Refining a minibinder against the phage-like protein YoqJ

An isoleucine on an exposed strand of YoqJ, a phage-like protein from Oscillospiraceae, sat at the center of this site. Its backbone paired with a strand of a 64-residue minibinder, while a leucine and a phenylalanine of the binder rested against it. All structures here were predicted by computer, and all outcomes were calculated from their interfaces rather than measured.

The target sequence, possibly one domain of the protein: MGGVYVSGVCFTGHRSIKEPLSNLYRRLDRAIEKAVTDYKAMDFYVGGAVGFDMIAALRVLRLKKKYGSVHLHLVLPCPIPEMVIKWSDEDKAVFDDILNRADSITVISDRYYDGCMKDRNQRLVDLADTLCICYWNENDNRSGTGQTVRMAERKGIKICNLYKTPTIYK

The starting binder: MRVSARREGDRVVVRRTRGDSGSRLIIIVENPRSDESLYRVVEQFPPRMPPEAAEAIRRLVRAL

Here is the predicted structure of the unmutated complex.
Amino acid sequence: MGGVYVSGVCFTGHRSIKEPLSNLYRRLDRAIEKAVTDYKAMDFYVGGAVGFDMIAALRVLRLKKKYGSVHLHLVLPCPIPEMVIKWSDEDKAVFDDILNRADSITVISDRYYDGCMKDRNQRLVDLADTLCICYWNENDNRSGTGQTVRMAERKGIKICNLYKTPTIYK
Amino acid sequence: MRVSARREGDRVVVRRTRGDSGSRLIIIVENPRSDESLYRVVEQFPPRMPPEAAEAIRRLVRAL
């Protein structure tokens, strides 16, 4: 019987996914399941942004059906009205579904301010003690995703980057 | 519906059952600036809260 870990996994990734989602789902599901089976991860923290965050939340919720120990935690930078101002109706609907199925929701500030997204990203990394699963194009050197991955690297937790450079045809 | 709220240092932790399902939700608001702003954040979860539950949360927040 292996040791008992207090084990948290955070997610960070780009808002745009430029590959077929089924390909990303396969790699993401494998990474989440490995975290559960190999590292005994129980607590999964996502930031609630459109794109990779929502995909990760949905895949965690799917795996939660297989593993009763899995919990989804949202870490939001500010109140929802301020977050979703420019979101499509479809993105809002997906987010509402995630909100109804999450195990916890943390709101790190009761109002929007410059820097709340960065502070939220730091909190995700602070809560993770095992692994950061990311979707980061390393050639995008000024993204918020890269900033969060570098925070995780400074903390010394493992990084699993699922991003693949798109194939360019013709 | 069951609702409780506690102040834990620099954060307020609200525990509640979800609407019809009875499942649990934990809402954590860090560093709230006022009772009113804390209440406004807490009441947004979930959107279908019945009026008596919203008033119960209002009362709990004022008591913290």

Along the binder's third strand, I26, I28 and E30 formed backbone hydrogen bonds with target D103, I105 and V107. The binder's first helix laid V41 and F45 against a largely nonpolar patch that included target P79, I80, I105 and V107, while binder R18 reached from the second strand to the backbone of target L99, N100 and A102. Each candidate was made from, and compared with, the best design so far, called the baseline.

V29I enlarged a third-strand valine that only grazed target V107. The candidate was predicted to be affinity-lowering and was dropped. Isoleucine made the same marginal contact, and binder R33 gained a salt bridge with target D110, so the contacts did not explain the loss.

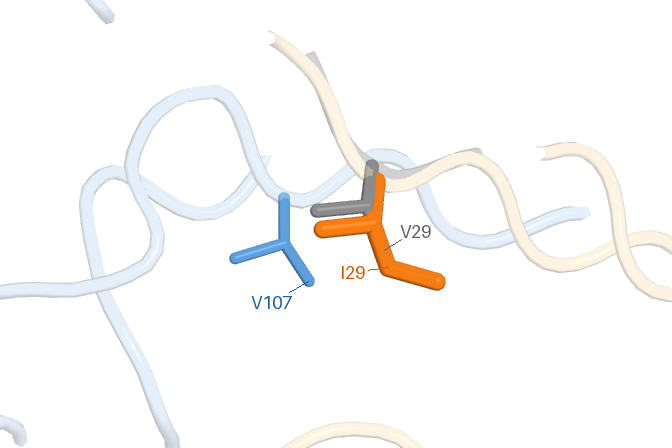
V29I near target V107, with the old side chain in gray, the new one in orange and the target in blue. Throughout, dashed lines are the polar contacts of just the one model drawn; the discussion ignores those that don't recur across predictions.

R24E reversed the charge of a third-strand residue that brushed target D103. When introduced into the binder, it had no appreciable effect on predicted binding and was not kept. Glutamate stayed at the fringe of D103, probably too peripheral for its charge to matter.

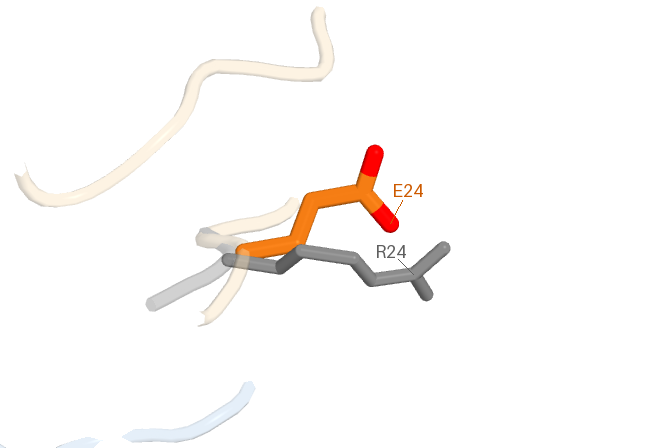
R24E, with no target residue close enough to be drawn.

R16Y replaced a second-strand arginine that had no lasting contact with the target. As I read the prediction, this was a gain for binding, and it became the baseline. Tyrosine did not engage the target either, but binder L25 now rested against target S104. The benefit may have been indirect, since tyrosine suits strands and could have steadied the binder's sheet.

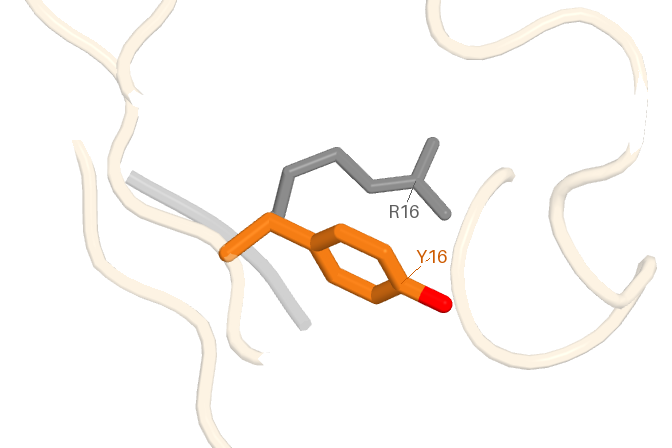
R16Y, with no target residue close enough to be drawn.

Q44D changed a helix glutamine that lay against target I80 and hydrogen-bonded to its backbone. With it, the modelled complex seemed more loosely bound, and the baseline stood. Aspartate touched target P81 but lost both interactions with I80. A shorter, charged side chain was probably a poor match for this nonpolar stretch.

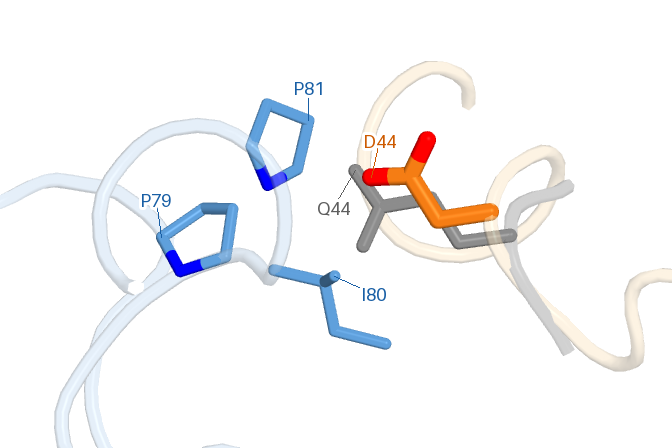
Q44D beside target P79, I80 and P81.

I26T altered a third-strand residue that paired with the backbone of target D103 and I105 and leaned on S104. It appeared inconsequential for predicted binding and was set aside. Threonine lost the S104 contact but kept the pairing, suggesting that the backbone did most of the work here.

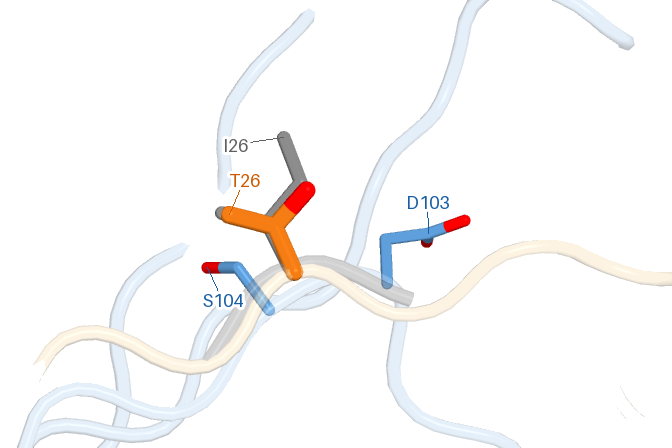
I26T beside target D103 and S104.

R18K exchanged the arginine that touched target N100 and hydrogen-bonded to the backbone of N100 and A102. The prediction classed it as strongly affinity-lowering, so arginine stayed. Lysine held no stable contact with the target despite having the same charge. It likely lacked the reach and the spread of hydrogen-bond donors that arginine offers to backbone carbonyls.

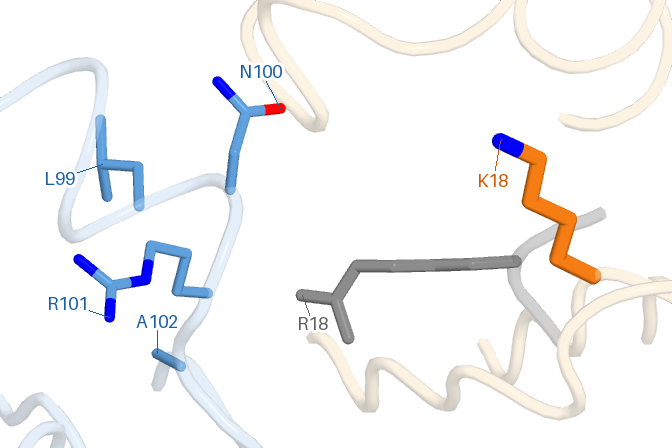
R18K beside target L99, N100, R101 and A102.

I28E put an acid in the third strand, where isoleucine paired with target I105 and V107 and lay against T106. In this binder it severely impaired predicted binding and was rejected. Glutamate kept those contacts and even added a hydrogen bond to T106, although binder E30 lost its own contact with T106. The new bond probably could not repay the cost of placing a charge, and a weaker strand former, close to E30.

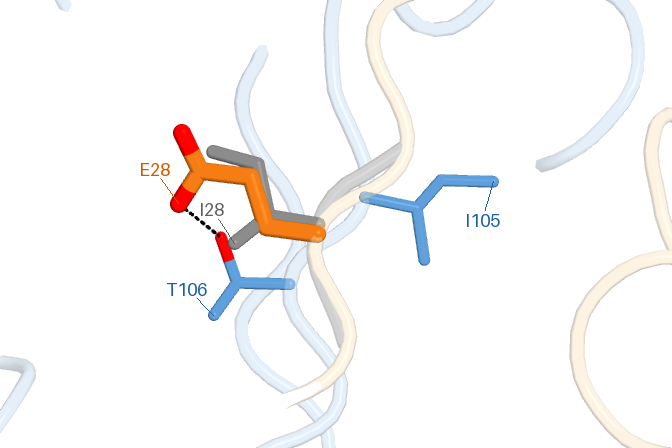
I28E beside target I105 and T106.

P46V replaced a helix proline that skimmed target L99 and N100. I took the computed result as a gain for binding, and the baseline became R16Y+P46V. Valine had no persistent target contact, but binder R48 now touched target L99 and hydrogen-bonded to N100, and binder Q44 touched target P79. Meanwhile, binder R18 lost its bonds to N100 and A102, and binder L25 left S104. Removing the rigid proline may have let this end of the helix settle more favorably.

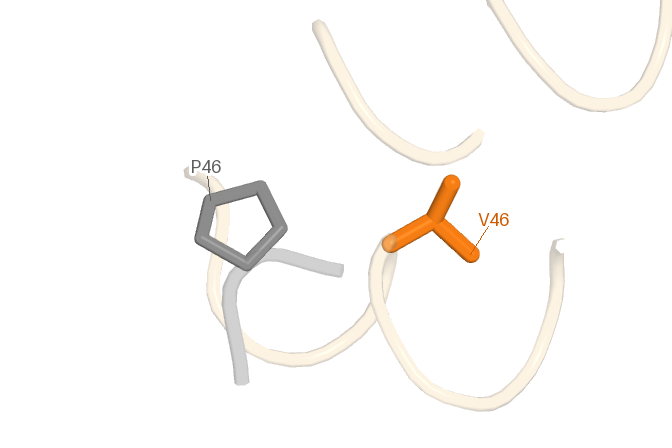
P46V, with the old binder laid onto the new pose and no target residue close enough to be drawn.

I26T was tried on this baseline, where isoleucine still paired with target D103 and I105 and touched S104. The modelled complex seemed about as tightly bound, and the change was not adopted. Again the pairing survived while the apparently dispensable S104 contact disappeared.

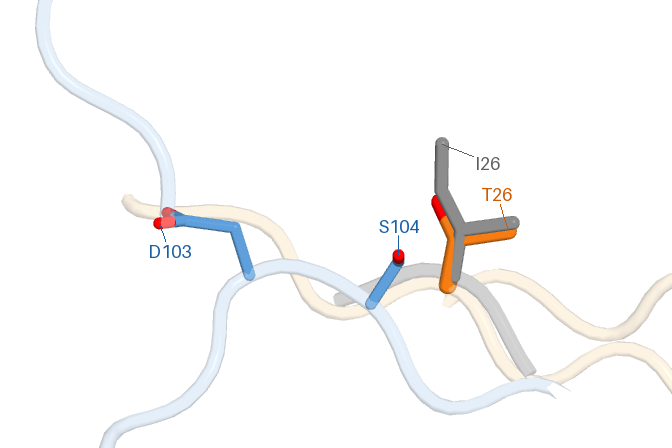
I26T in the R16Y+P46V binder, beside target D103 and S104.

I28E was also repeated, replacing the isoleucine that still paired with target I105 and V107 and rested on T106. It appeared detrimental to predicted binding and was discarded. Glutamate again kept those contacts and hydrogen-bonded to T106, but this time binder I26 lost contact with target S104. A loss in both backgrounds pointed to glutamate itself as the likely problem.

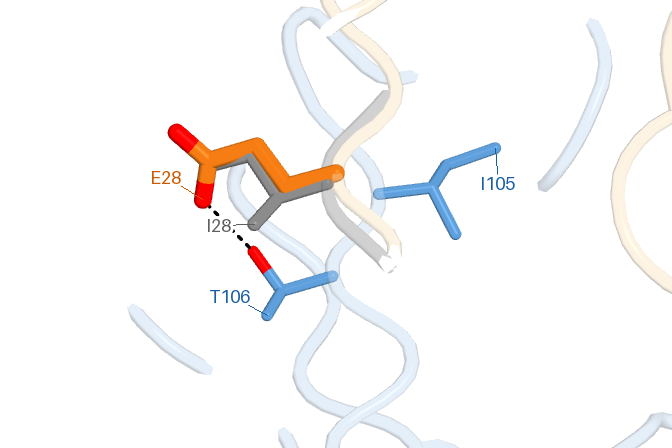
I28E in the R16Y+P46V binder, beside target I105 and T106.

V41H changed a helix valine nestled among target P79, V107 and D110. The candidate was computed to be sharply affinity-lowering, and valine remained. Histidine touched the same residues, so the contacts alone gave no explanation. Its larger, more polar ring plausibly fitted badly in a space suited to a small hydrophobic group.

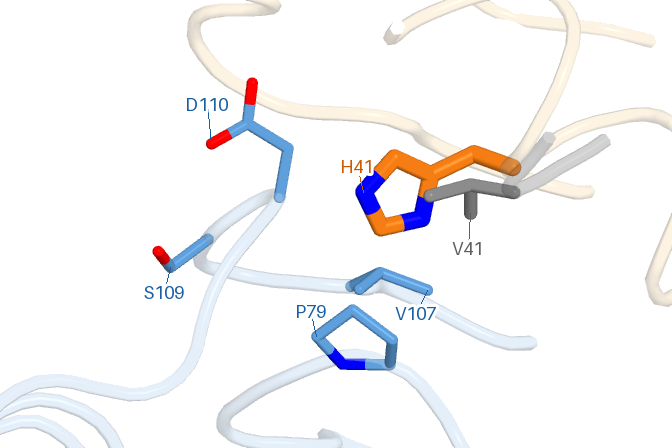
V41H among target P79, V107, S109 and D110.

P47V replaced a helix proline that had no sustained contact with the target. Once introduced, it improved predicted binding, making R16Y+P46V+P47V the baseline. Valine also stayed off the target, but binder R18 regained its hydrogen bond to the backbone of target N100, while binder R48 let go of L99 and N100. As at position 46, an adjustment of the helix seemed the likeliest cause.

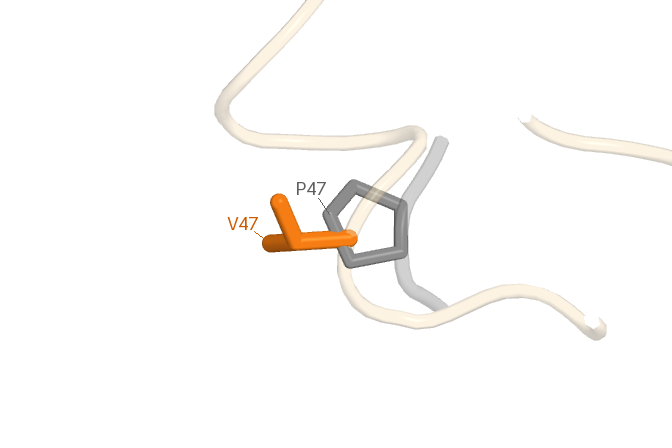
P47V, with no target residue close enough to be drawn.

I26T was tested in this background too, with isoleucine again contacting target D103, S104 and I105. To my eye, the prediction made it a non-event for binding, and the baseline held. Threonine kept both the pairing and, this time, the S104 contact, whose presence seemed to make little difference.

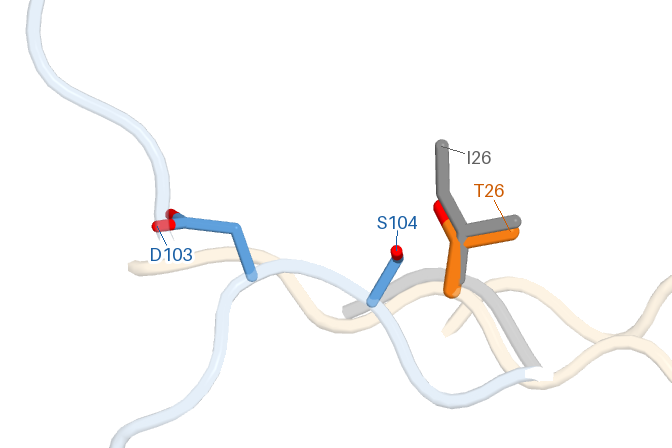
I26T in the R16Y+P46V+P47V binder, beside target D103 and S104.

I28T placed a smaller, polar residue where isoleucine paired with target I105 and V107 and touched T106. With it, the complex was predicted to be about as tightly bound, so isoleucine stayed. Threonine preserved all those contacts. Unlike glutamate, it is uncharged and branches near the backbone as isoleucine does, which probably suited the strand.

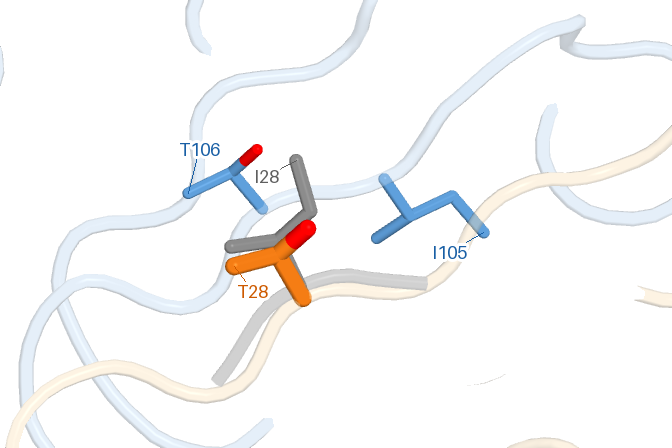
I28T beside target I105 and T106.

Q44Y replaced the glutamine that now hydrogen-bonded to the backbone of target I80 and touched P81. It appeared neutral for predicted binding and was not carried forward. Tyrosine lost the hydrogen bond but lay against both I80 and P81. Its ring may have compensated through nonpolar contact, as aspartate could not.

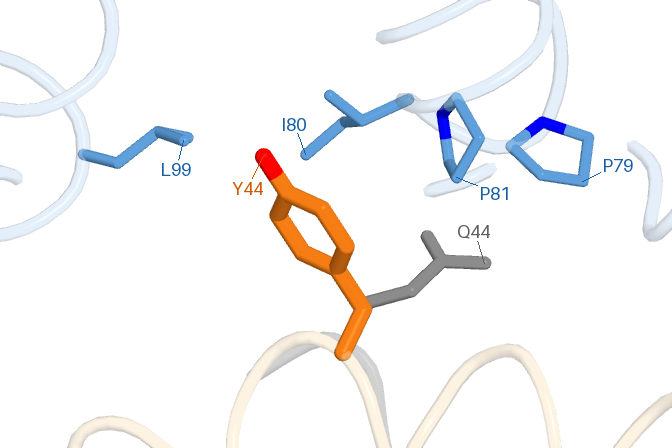
Q44Y beside target P79, I80, P81 and L99.

L25R changed the third-strand leucine that rested on target I105. The prediction marked it as affinity-lowering, and leucine was retained. Arginine left I105 to touch target N100 and hydrogen-bond to the backbone of L99 and A102, while binder R18 lost its bond to N100. It seemingly gave up a hydrophobic contact only to compete for a region that R18 already served.

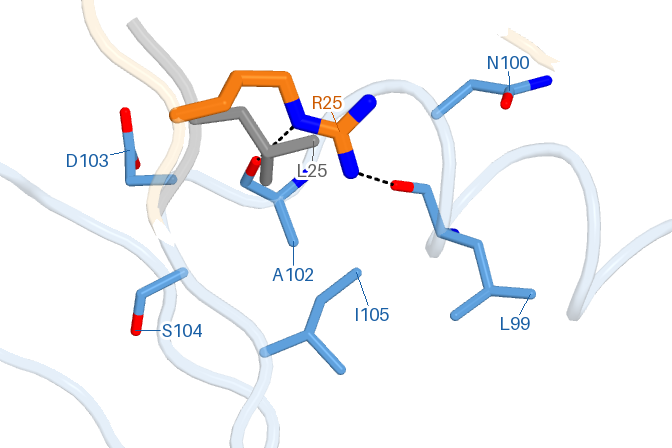
L25R beside target L99, N100 and A102 through I105.

The best design was R16Y+P46V+P47V, which was predicted to bind far better than the starting binder and had a confidently modelled interface. None of its new side chains held a steady contact with the target.

The final binder: MRVSARREGDRVVVRYTRGDSGSRLIIIVENPRSDESLYRVVEQFVVRMPPEAAEAIRRLVRAL

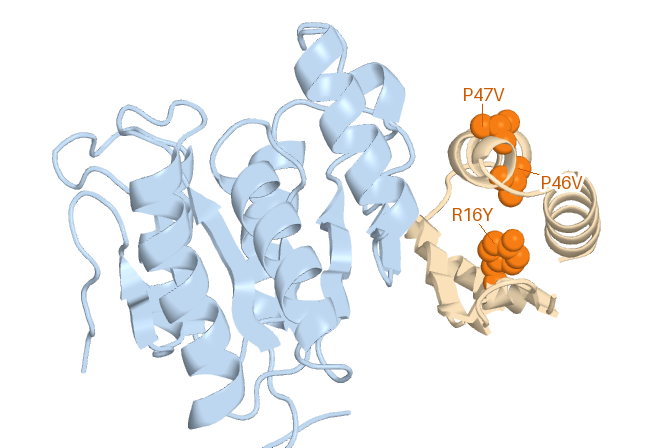
The final complex, with the target in pale blue, the binder in pale orange and the side chains of R16Y+P46V+P47V as orange spheres.

Against this target, the predictions favored a binder strand paired through positions 26, 28 and 30 with target D103, I105 and V107. Isoleucine or threonine served at 26 and at 28, and binder E30 formed a salt bridge with target R123. Beside that strand, they favored hydrophobic binder residues, with leucine at 25 on target I105 and a compact valine at 41. Binder F45, never varied, covered target I80, I105 and V107.

At the rim, the predictions favored arginine at binder position 18 for the backbone of target N100, and glutamine or tyrosine at 44 for target I80 and P81. Binder R33 and S37 met target D110, and binder R48 formed a salt bridge with target D96, though none of these was changed. Just outside the interface, tyrosine at 16 and valines in place of the prolines at 46 and 47 were preferred. The predictions disfavored lysine at 18, arginine at 25, glutamate at 28, isoleucine at 29, histidine at 41 and aspartate at 44, even where the change brought a new hydrogen bond or salt bridge.